# A helical minibinder against a YdhR family protein

The binder covered a patch of a YdhR family protein from Bradyrhizobium made up of a helical stretch and the loops beside it. Structures and outcomes alike were computed rather than measured, with each change judged by how a predictive model rated the interface.

Target sequence: MITAVVRYKLPPQIDYAACREHFHKIAPDFREVTGLISKHFIWSENGWAGGVYQWERIEDAKAFYTGPWLEGIIQRYGMKPQIDFYEVFAVTDNTRGKIELFKETVASKWL

Starting binder, 64 residues: GEEELLRRVERLYRELLGRPPSPDIREIYRERYRYYSERGLSEEEIYAQLREPIEILAEVKAQQ

This is the structural model for those sequences.
């Protein structure tokens, strides 16, 4: 499991309400994204927005972030997004009452 | 006007990326034209604002 943290700066034409409205509009489309476990669409009062993604595999994440999504992000926000990948070692999910422990990923595929 | 500027922006997009922008990206340009126009930017100033993200995308694609 891979966590990706995506961040970009909101340009002046995108205020809080516009950001929320856009995220509400596009969120259902993410049900169709291959290998995506979940996404939190996020906004900060410091003027940054983005998403926190949980992916099954790094290959799925990389395919998504280099495809049509990237083009839309650059045109909408006027900048290259900041994207950081994290290997997930454990998950505590109190809503489902689950603990998941991960022994190994294919870290060599990140290169 | 709006149509002329958008055609100019699309021409630049095709020149740099080798294909037209998607309908969703075209709508971004229209929304931005209207935003800047309402704020009194000239057509040249609006074009400069829309050109920059296209140049960024072209540079990113060149590195892939």
């Amino acid at each position: 499991m891979i966590t990706a943290v995506v961040r970009y700066k909101l340009p002046p034409q995108i205020d809080y309400a516009a950001c929320r409205e856009h995220f509400h509009k596009i969120a259902p489309d993410f049900r169709e994204v291959t290998g995506l476990i979940s996404k939190h669409f996020i906004w900060s009062e410091n003027g940054w927005a983005g998403g926190v993604y949980q992916w099954e595999r790094i290959e799925d994440a990389k395919a998504f972030y280099t495809g049509p999504w990237l083009e839309g992000i650059i045109q909408r926000y006027g900048m290259k997004p900041q994207i950081d990948f994290y290997e997930v070692f454990a998950v505590t999910d109190n809503t489902r009452g689950k603990i998941e422990l991960f022994k190994e990923t294919v870290a060599s595929k990140w290169l | 006007g709006e149509e002329e500027l958008l055609r100019r922006v699309e021409r630049l997009y095709r020149e740099l990326l080798g294909r037209p922008p998607s309908p969703d990206i075209r709508e971004i340009y229209r929304e931005r034209y209207r935003y800047y126009s309402e704020r009194g930017l000239s057509e040249e100033e609006i074009y400069a604002q829309l050109r920059e993200p296209i140049e960024i995308l072209a540079e990113v694609k060149a590195q892939q």

The target's helical stretch presented E71, I74, Q75 and R76, flanked by Q13, G78 and K80 in loops. The binder met this surface mainly with helices 2 and 3. Each variant was built on and compared with the parent sequence, meaning the best design so far.

## Helices 2 and 3 across the target helix

The first variant combined E to L at position 31 with P to V at position 53, and predicted affinity fell sharply. E31 had only grazed target R76, whereas P53 had rested against target Q75 and G78, with a backbone hydrogen bond to Q75. The variant could not be placed reliably on the target. P53 had more contact to lose, but the substitutions were not separated.

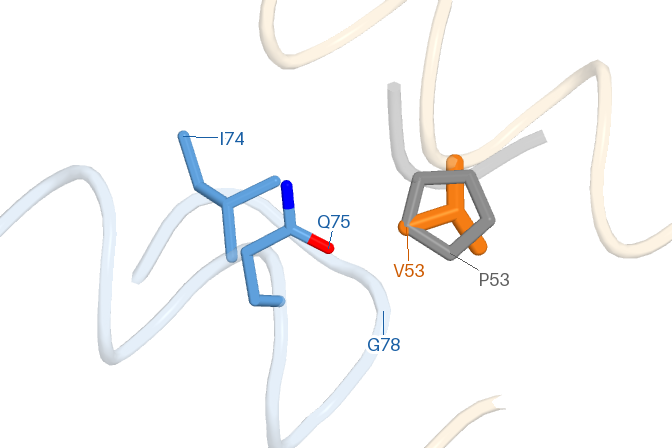
P to V at position 53 near target I74, Q75 and G78, with the old side chain gray, the new one orange and target residues blue. Each close-up shows one of several predicted models, with close polar atoms joined by dashes; the text counts only contacts that most of the models share.

R to M at position 32 with L to G at position 57 had a strongly negative predicted effect, leaving no dependable binding mode. R32 had touched target Q13 and R76 and hydrogen-bonded to the backbone of Q75 and R76, which methionine's side chain cannot do. Glycine removed the side chain that had covered target E71 and I74.

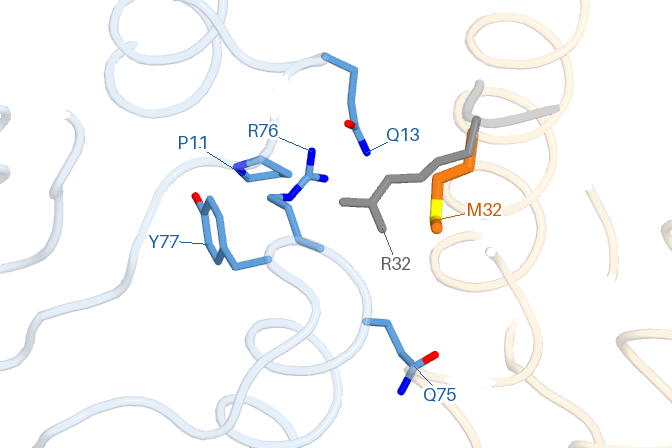
R to M at position 32, overlaid on the parent's pose, near target Q13, Q75 and R76.

With Y to K at position 29 and V to A at position 60, predicted affinity rose. K29 kept tyrosine's hydrogen bond to target Q75 without its packing, and A60 touched target K80 but no longer I74. Binder R32 also lost its bond to the Q75 backbone. These thinner contacts did not explain the gain, but the pair became part of the parent sequence.

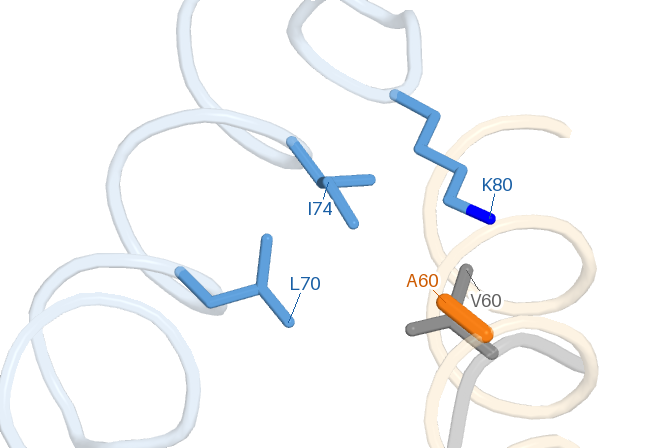
V to A at position 60 near target L70, I74 and K80.

## Helix 2 beside Q13 and R76

R to K at position 32 left predicted affinity about level. Lysine retained arginine's contact with target Q13 and its bond to the R76 backbone, adding R76 packing and a bond to the Q75 backbone. Either long hydrogen-bond donor apparently suited these carbonyls. The extra contacts brought no advantage, so arginine stayed.

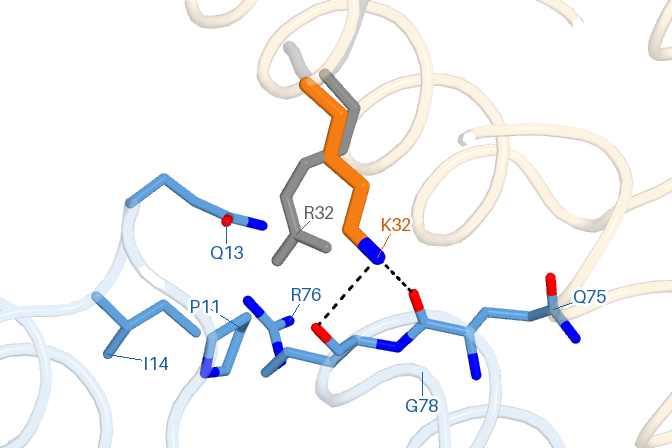
R to K at position 32 near target Q13, Q75 and R76.

Pairing I to T at position 28 with Y to R at position 36 sent predicted affinity steeply down, and no convincing complex emerged. I28 had lain against target Q75 and R76, while Y36 had only brushed target Q13. Smaller, polar threonine may have covered that surface poorly, though the added arginine could also have mattered.

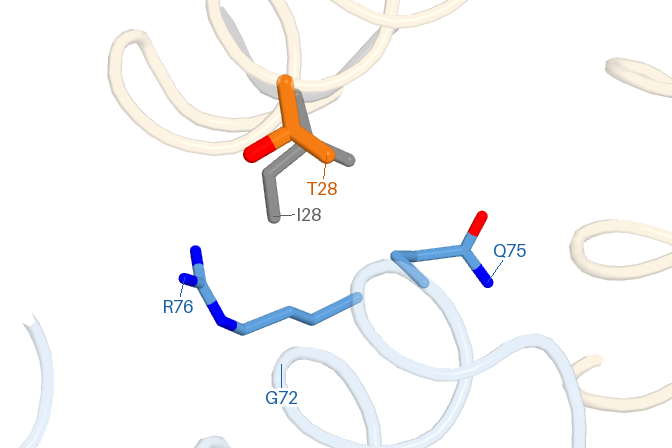
I to T at position 28 near target G72, Q75 and R76.

For Y to E at position 35 with L to P at position 57, the predicted effect was heavily negative, and the binder's placement became uncertain. Glutamate replaced a ring that had leaned on target Q13. Proline removed leucine's cover of target E71 and I74 and, lacking a backbone NH, may have distorted helix 3.

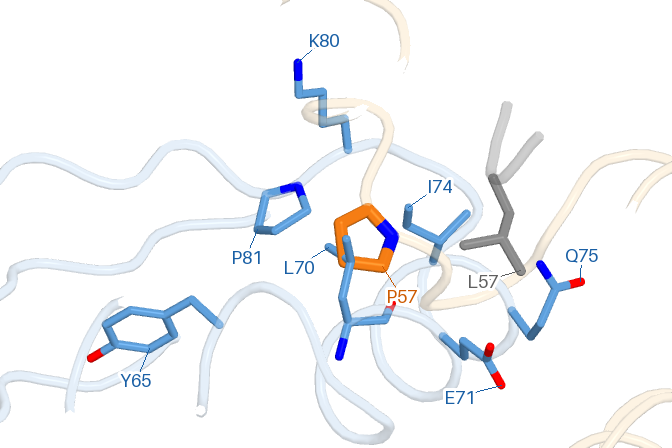
L to P at position 57, overlaid on the parent's pose, near target E71, I74 and Q75.

## Helix 3 and the periphery

Predicted affinity dropped far below the parent's after P to R at position 53 and K to E at position 61. R53 kept the backbone bond to target Q75 and the G78 contact, but lost proline's packing against I74 and Q75. E61 gave up lysine's bond to the target T66 backbone and put a negative charge near target E71. Either could have contributed.

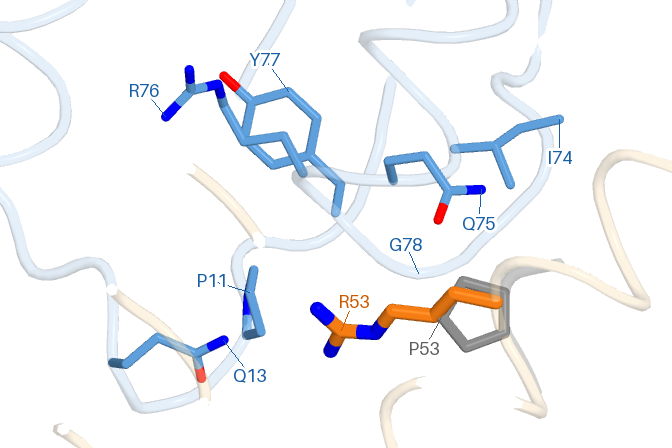
P to R at position 53 near target I74, Q75 and G78.

R to E at position 32 with A to P at position 60 also lowered predicted affinity greatly. Glutamate bonded to target Q13 but could not donate arginine's hydrogen bond to the R76 backbone. Proline lost alanine's contact with target K80 and may have strained helix 3. A new salt bridge from binder E59 to K80 did not compensate.

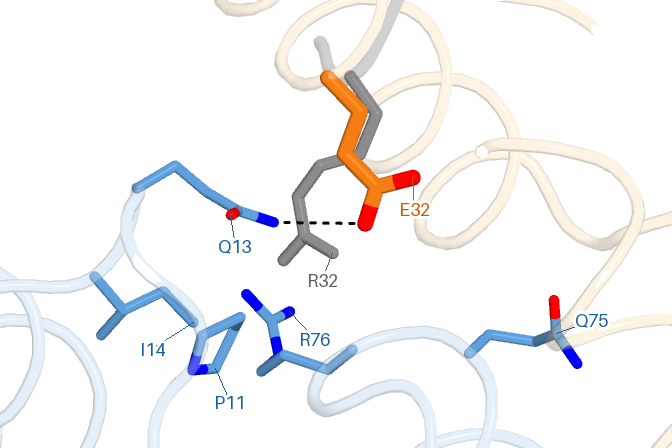
R to E at position 32 near target Q13, Q75 and R76.

The predicted effect of R to E at position 14 was neutral, and the parent was retained. Neither residue at this helix 1 position made lasting contact with the target, probably explaining why a charge reversal was tolerated.

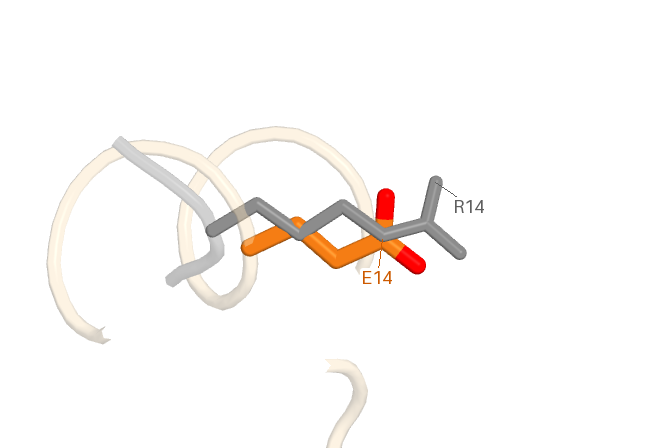
R to E at position 14, with no target residue close enough to draw.

I to L at position 54 and L to V at position 57 together caused a large fall in predicted affinity. Position 54 still only skimmed target Q75, and V57 touched Q75 as well as leucine's partners, E71 and I74. However, the binder shifted and P53 lost its backbone bond to Q75. Valine, shorter and branched near the backbone, may have seated helix 3 differently.

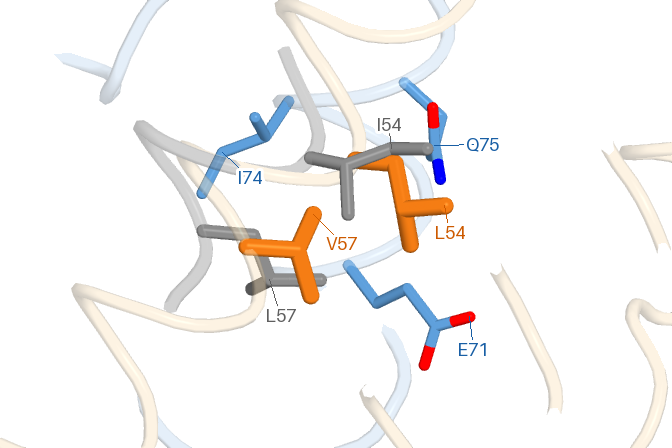
L to V at position 57 and I to L at position 54 near target E71, I74 and Q75.

## The surface around Q75 and R76

Predicted affinity held roughly steady with I to M at position 28 and A to T at position 60. Methionine covered target Q75 and R76 as isoleucine had, suggesting that a flexible nonpolar chain also fitted. Threonine added target I74 to alanine's K80 contact, without evident benefit. Neither was carried forward.

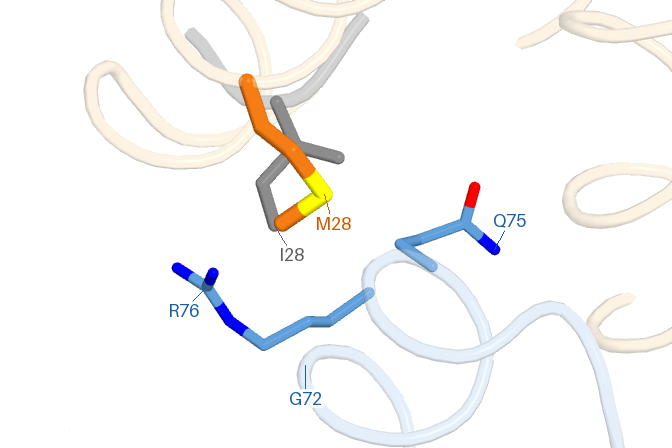
I to M at position 28 near target G72, Q75 and R76.

The variant with R to L at position 32 and I to E at position 54 had far lower predicted affinity and no trustworthy placement. Leucine could not replace arginine's hydrogen bond to the target R76 backbone. I54 had scarcely met target Q75, but a charge there might have disturbed the binder's own packing.

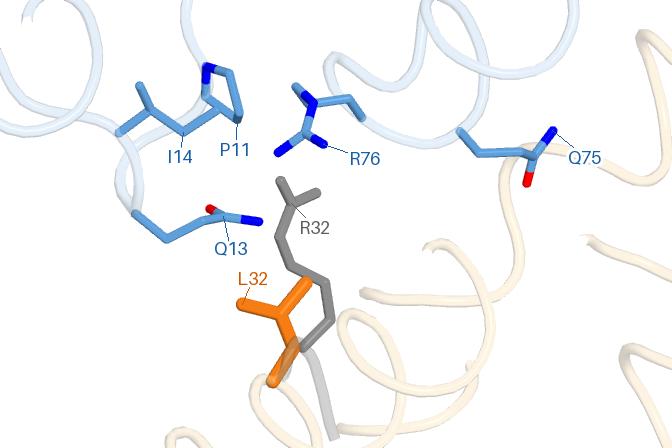
R to L at position 32, overlaid on the parent's pose, near target Q13, Q75 and R76.

On its own, I to Y at position 28 had a large negative predicted effect. Tyrosine still touched target R76 and bonded to its backbone, but lost isoleucine's Q75 contact. The binder moved, and its R32 lost the bond to R76. The rigid ring was probably too bulky for a space that had accepted isoleucine and methionine.

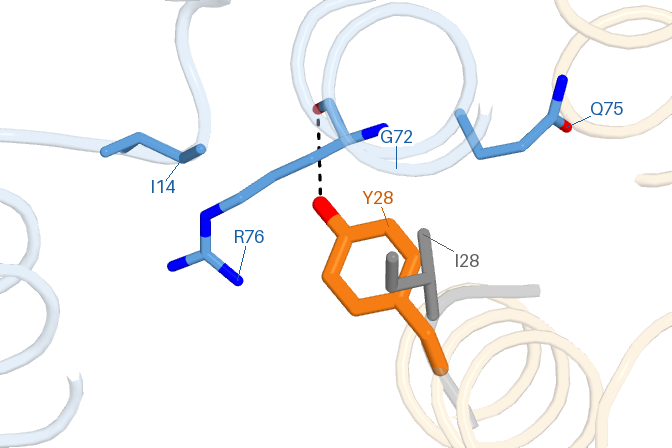
I to Y at position 28 near target G72, Q75 and R76.

## The Q13 loop and its neighbors

Y to W at position 35 raised predicted affinity. Tyrosine had touched target Q13, while tryptophan spanned both P12 and Q13, its broader face plausibly stacking on the proline ring. Binder Y36 also gained a hydrogen bond to Q13, and binder Q64 one to the target T66 backbone. W35 joined the parent sequence.

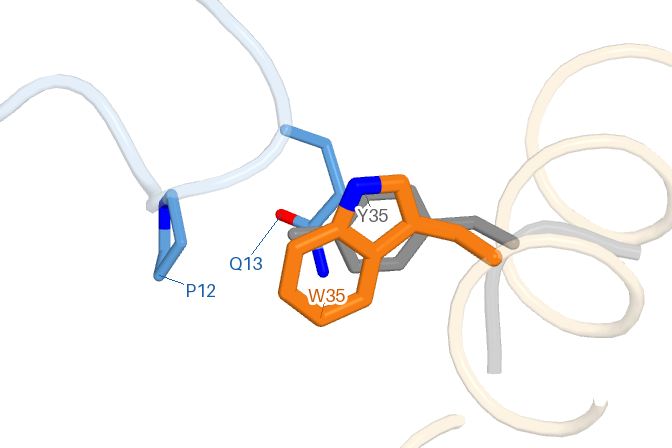
Y to W at position 35 near target P12 and Q13.

With P to T at position 53 and L to I at position 57, predicted affinity fell markedly. Threonine hydrogen-bonded to target Q75 but lost proline's packing against I74, Q75 and G78. Isoleucine, like valine earlier, added Q75 to the E71 and I74 contacts, while binder Y13 lost touch with Q75. Lost packing seemed a likely cause, though neither substitution was isolated.

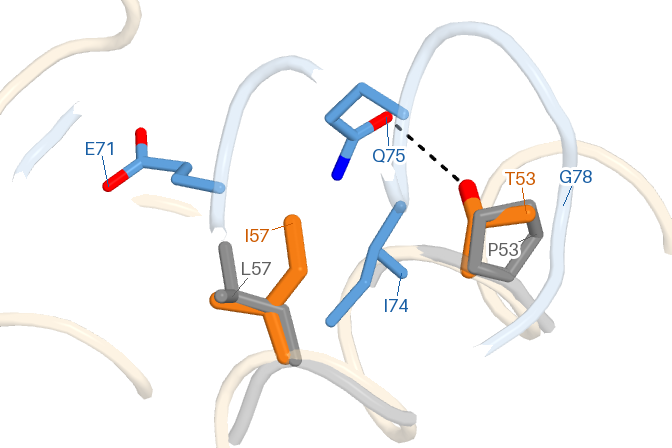
P to T at position 53 and L to I at position 57 near target E71, I74, Q75 and G78.

L to A at position 5 with R to Q at position 32 had a positive predicted effect, and both were kept. Position 5, in helix 1, stayed clear of the target. Glutamine gave up arginine's contact with target Q13 and bonded to the backbone of Q75 instead of R76. Binder K29 gained packing on Q75 and binder I56 on K80, although Y36 lost its Q13 bond and Y13 its Q75 contact. A neutral donor may have sat more comfortably beside positively charged R76, but A5 could have contributed indirectly.

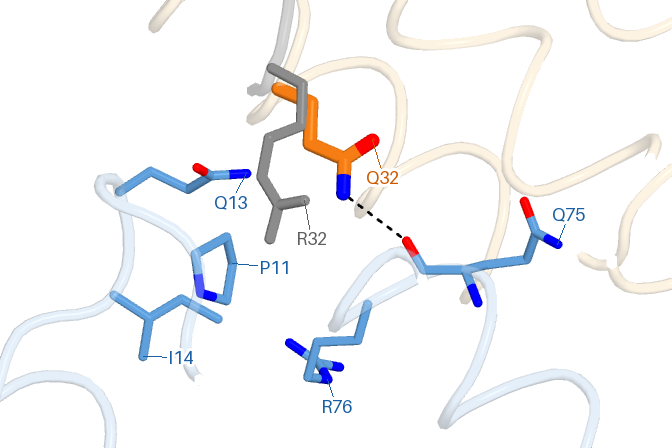
R to Q at position 32 near target Q13, Q75 and R76.

## The whole interface

This variant was the best overall, with a confidently modelled interface and much higher predicted affinity than the starting binder. It carried A5, K29, Q32, W35 and A60.

Final binder: GEEEALRRVERLYRELLGRPPSPDIREIKREQYRWYSERGLSEEEIYAQLREPIEILAEAKAQQ

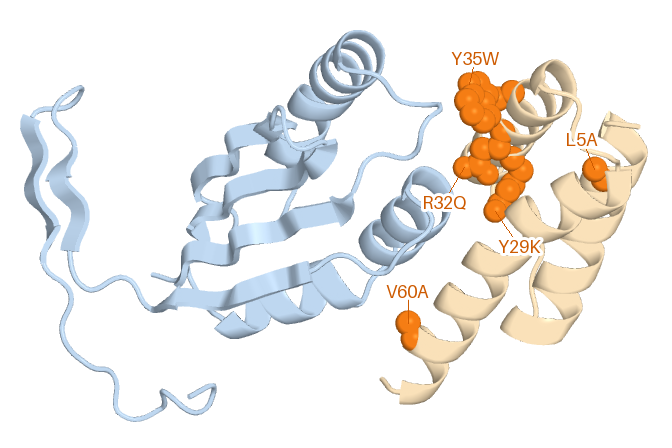
The final complex, with the target pale blue, the binder pale orange and side chains that differ from the start as orange spheres.

The predictions favored nonpolar side chains of matching shape over the target helix: binder I25 against E71 and Q75, isoleucine or methionine at 28 against R76, and P53, I56 and L57 around I74. Every variant replacing P53 or L57 fared far worse, although each carried a second substitution.

Around this core, they favored hydrogen-bond donors at 29 and 32 facing target Q75, a broad aromatic ring at 35 over target P12 and Q13, and a small residue at 60. Binder Y13 and R19 engaged target E71, while binder K61 and Q64 bonded to the target T66 backbone.

The clearest substitution to avoid was tyrosine at 28. Paired substitutions also argued against nonpolar or acidic residues at 32 and proline at 57 or 60. Additional contacts alone did not reliably raise predicted affinity.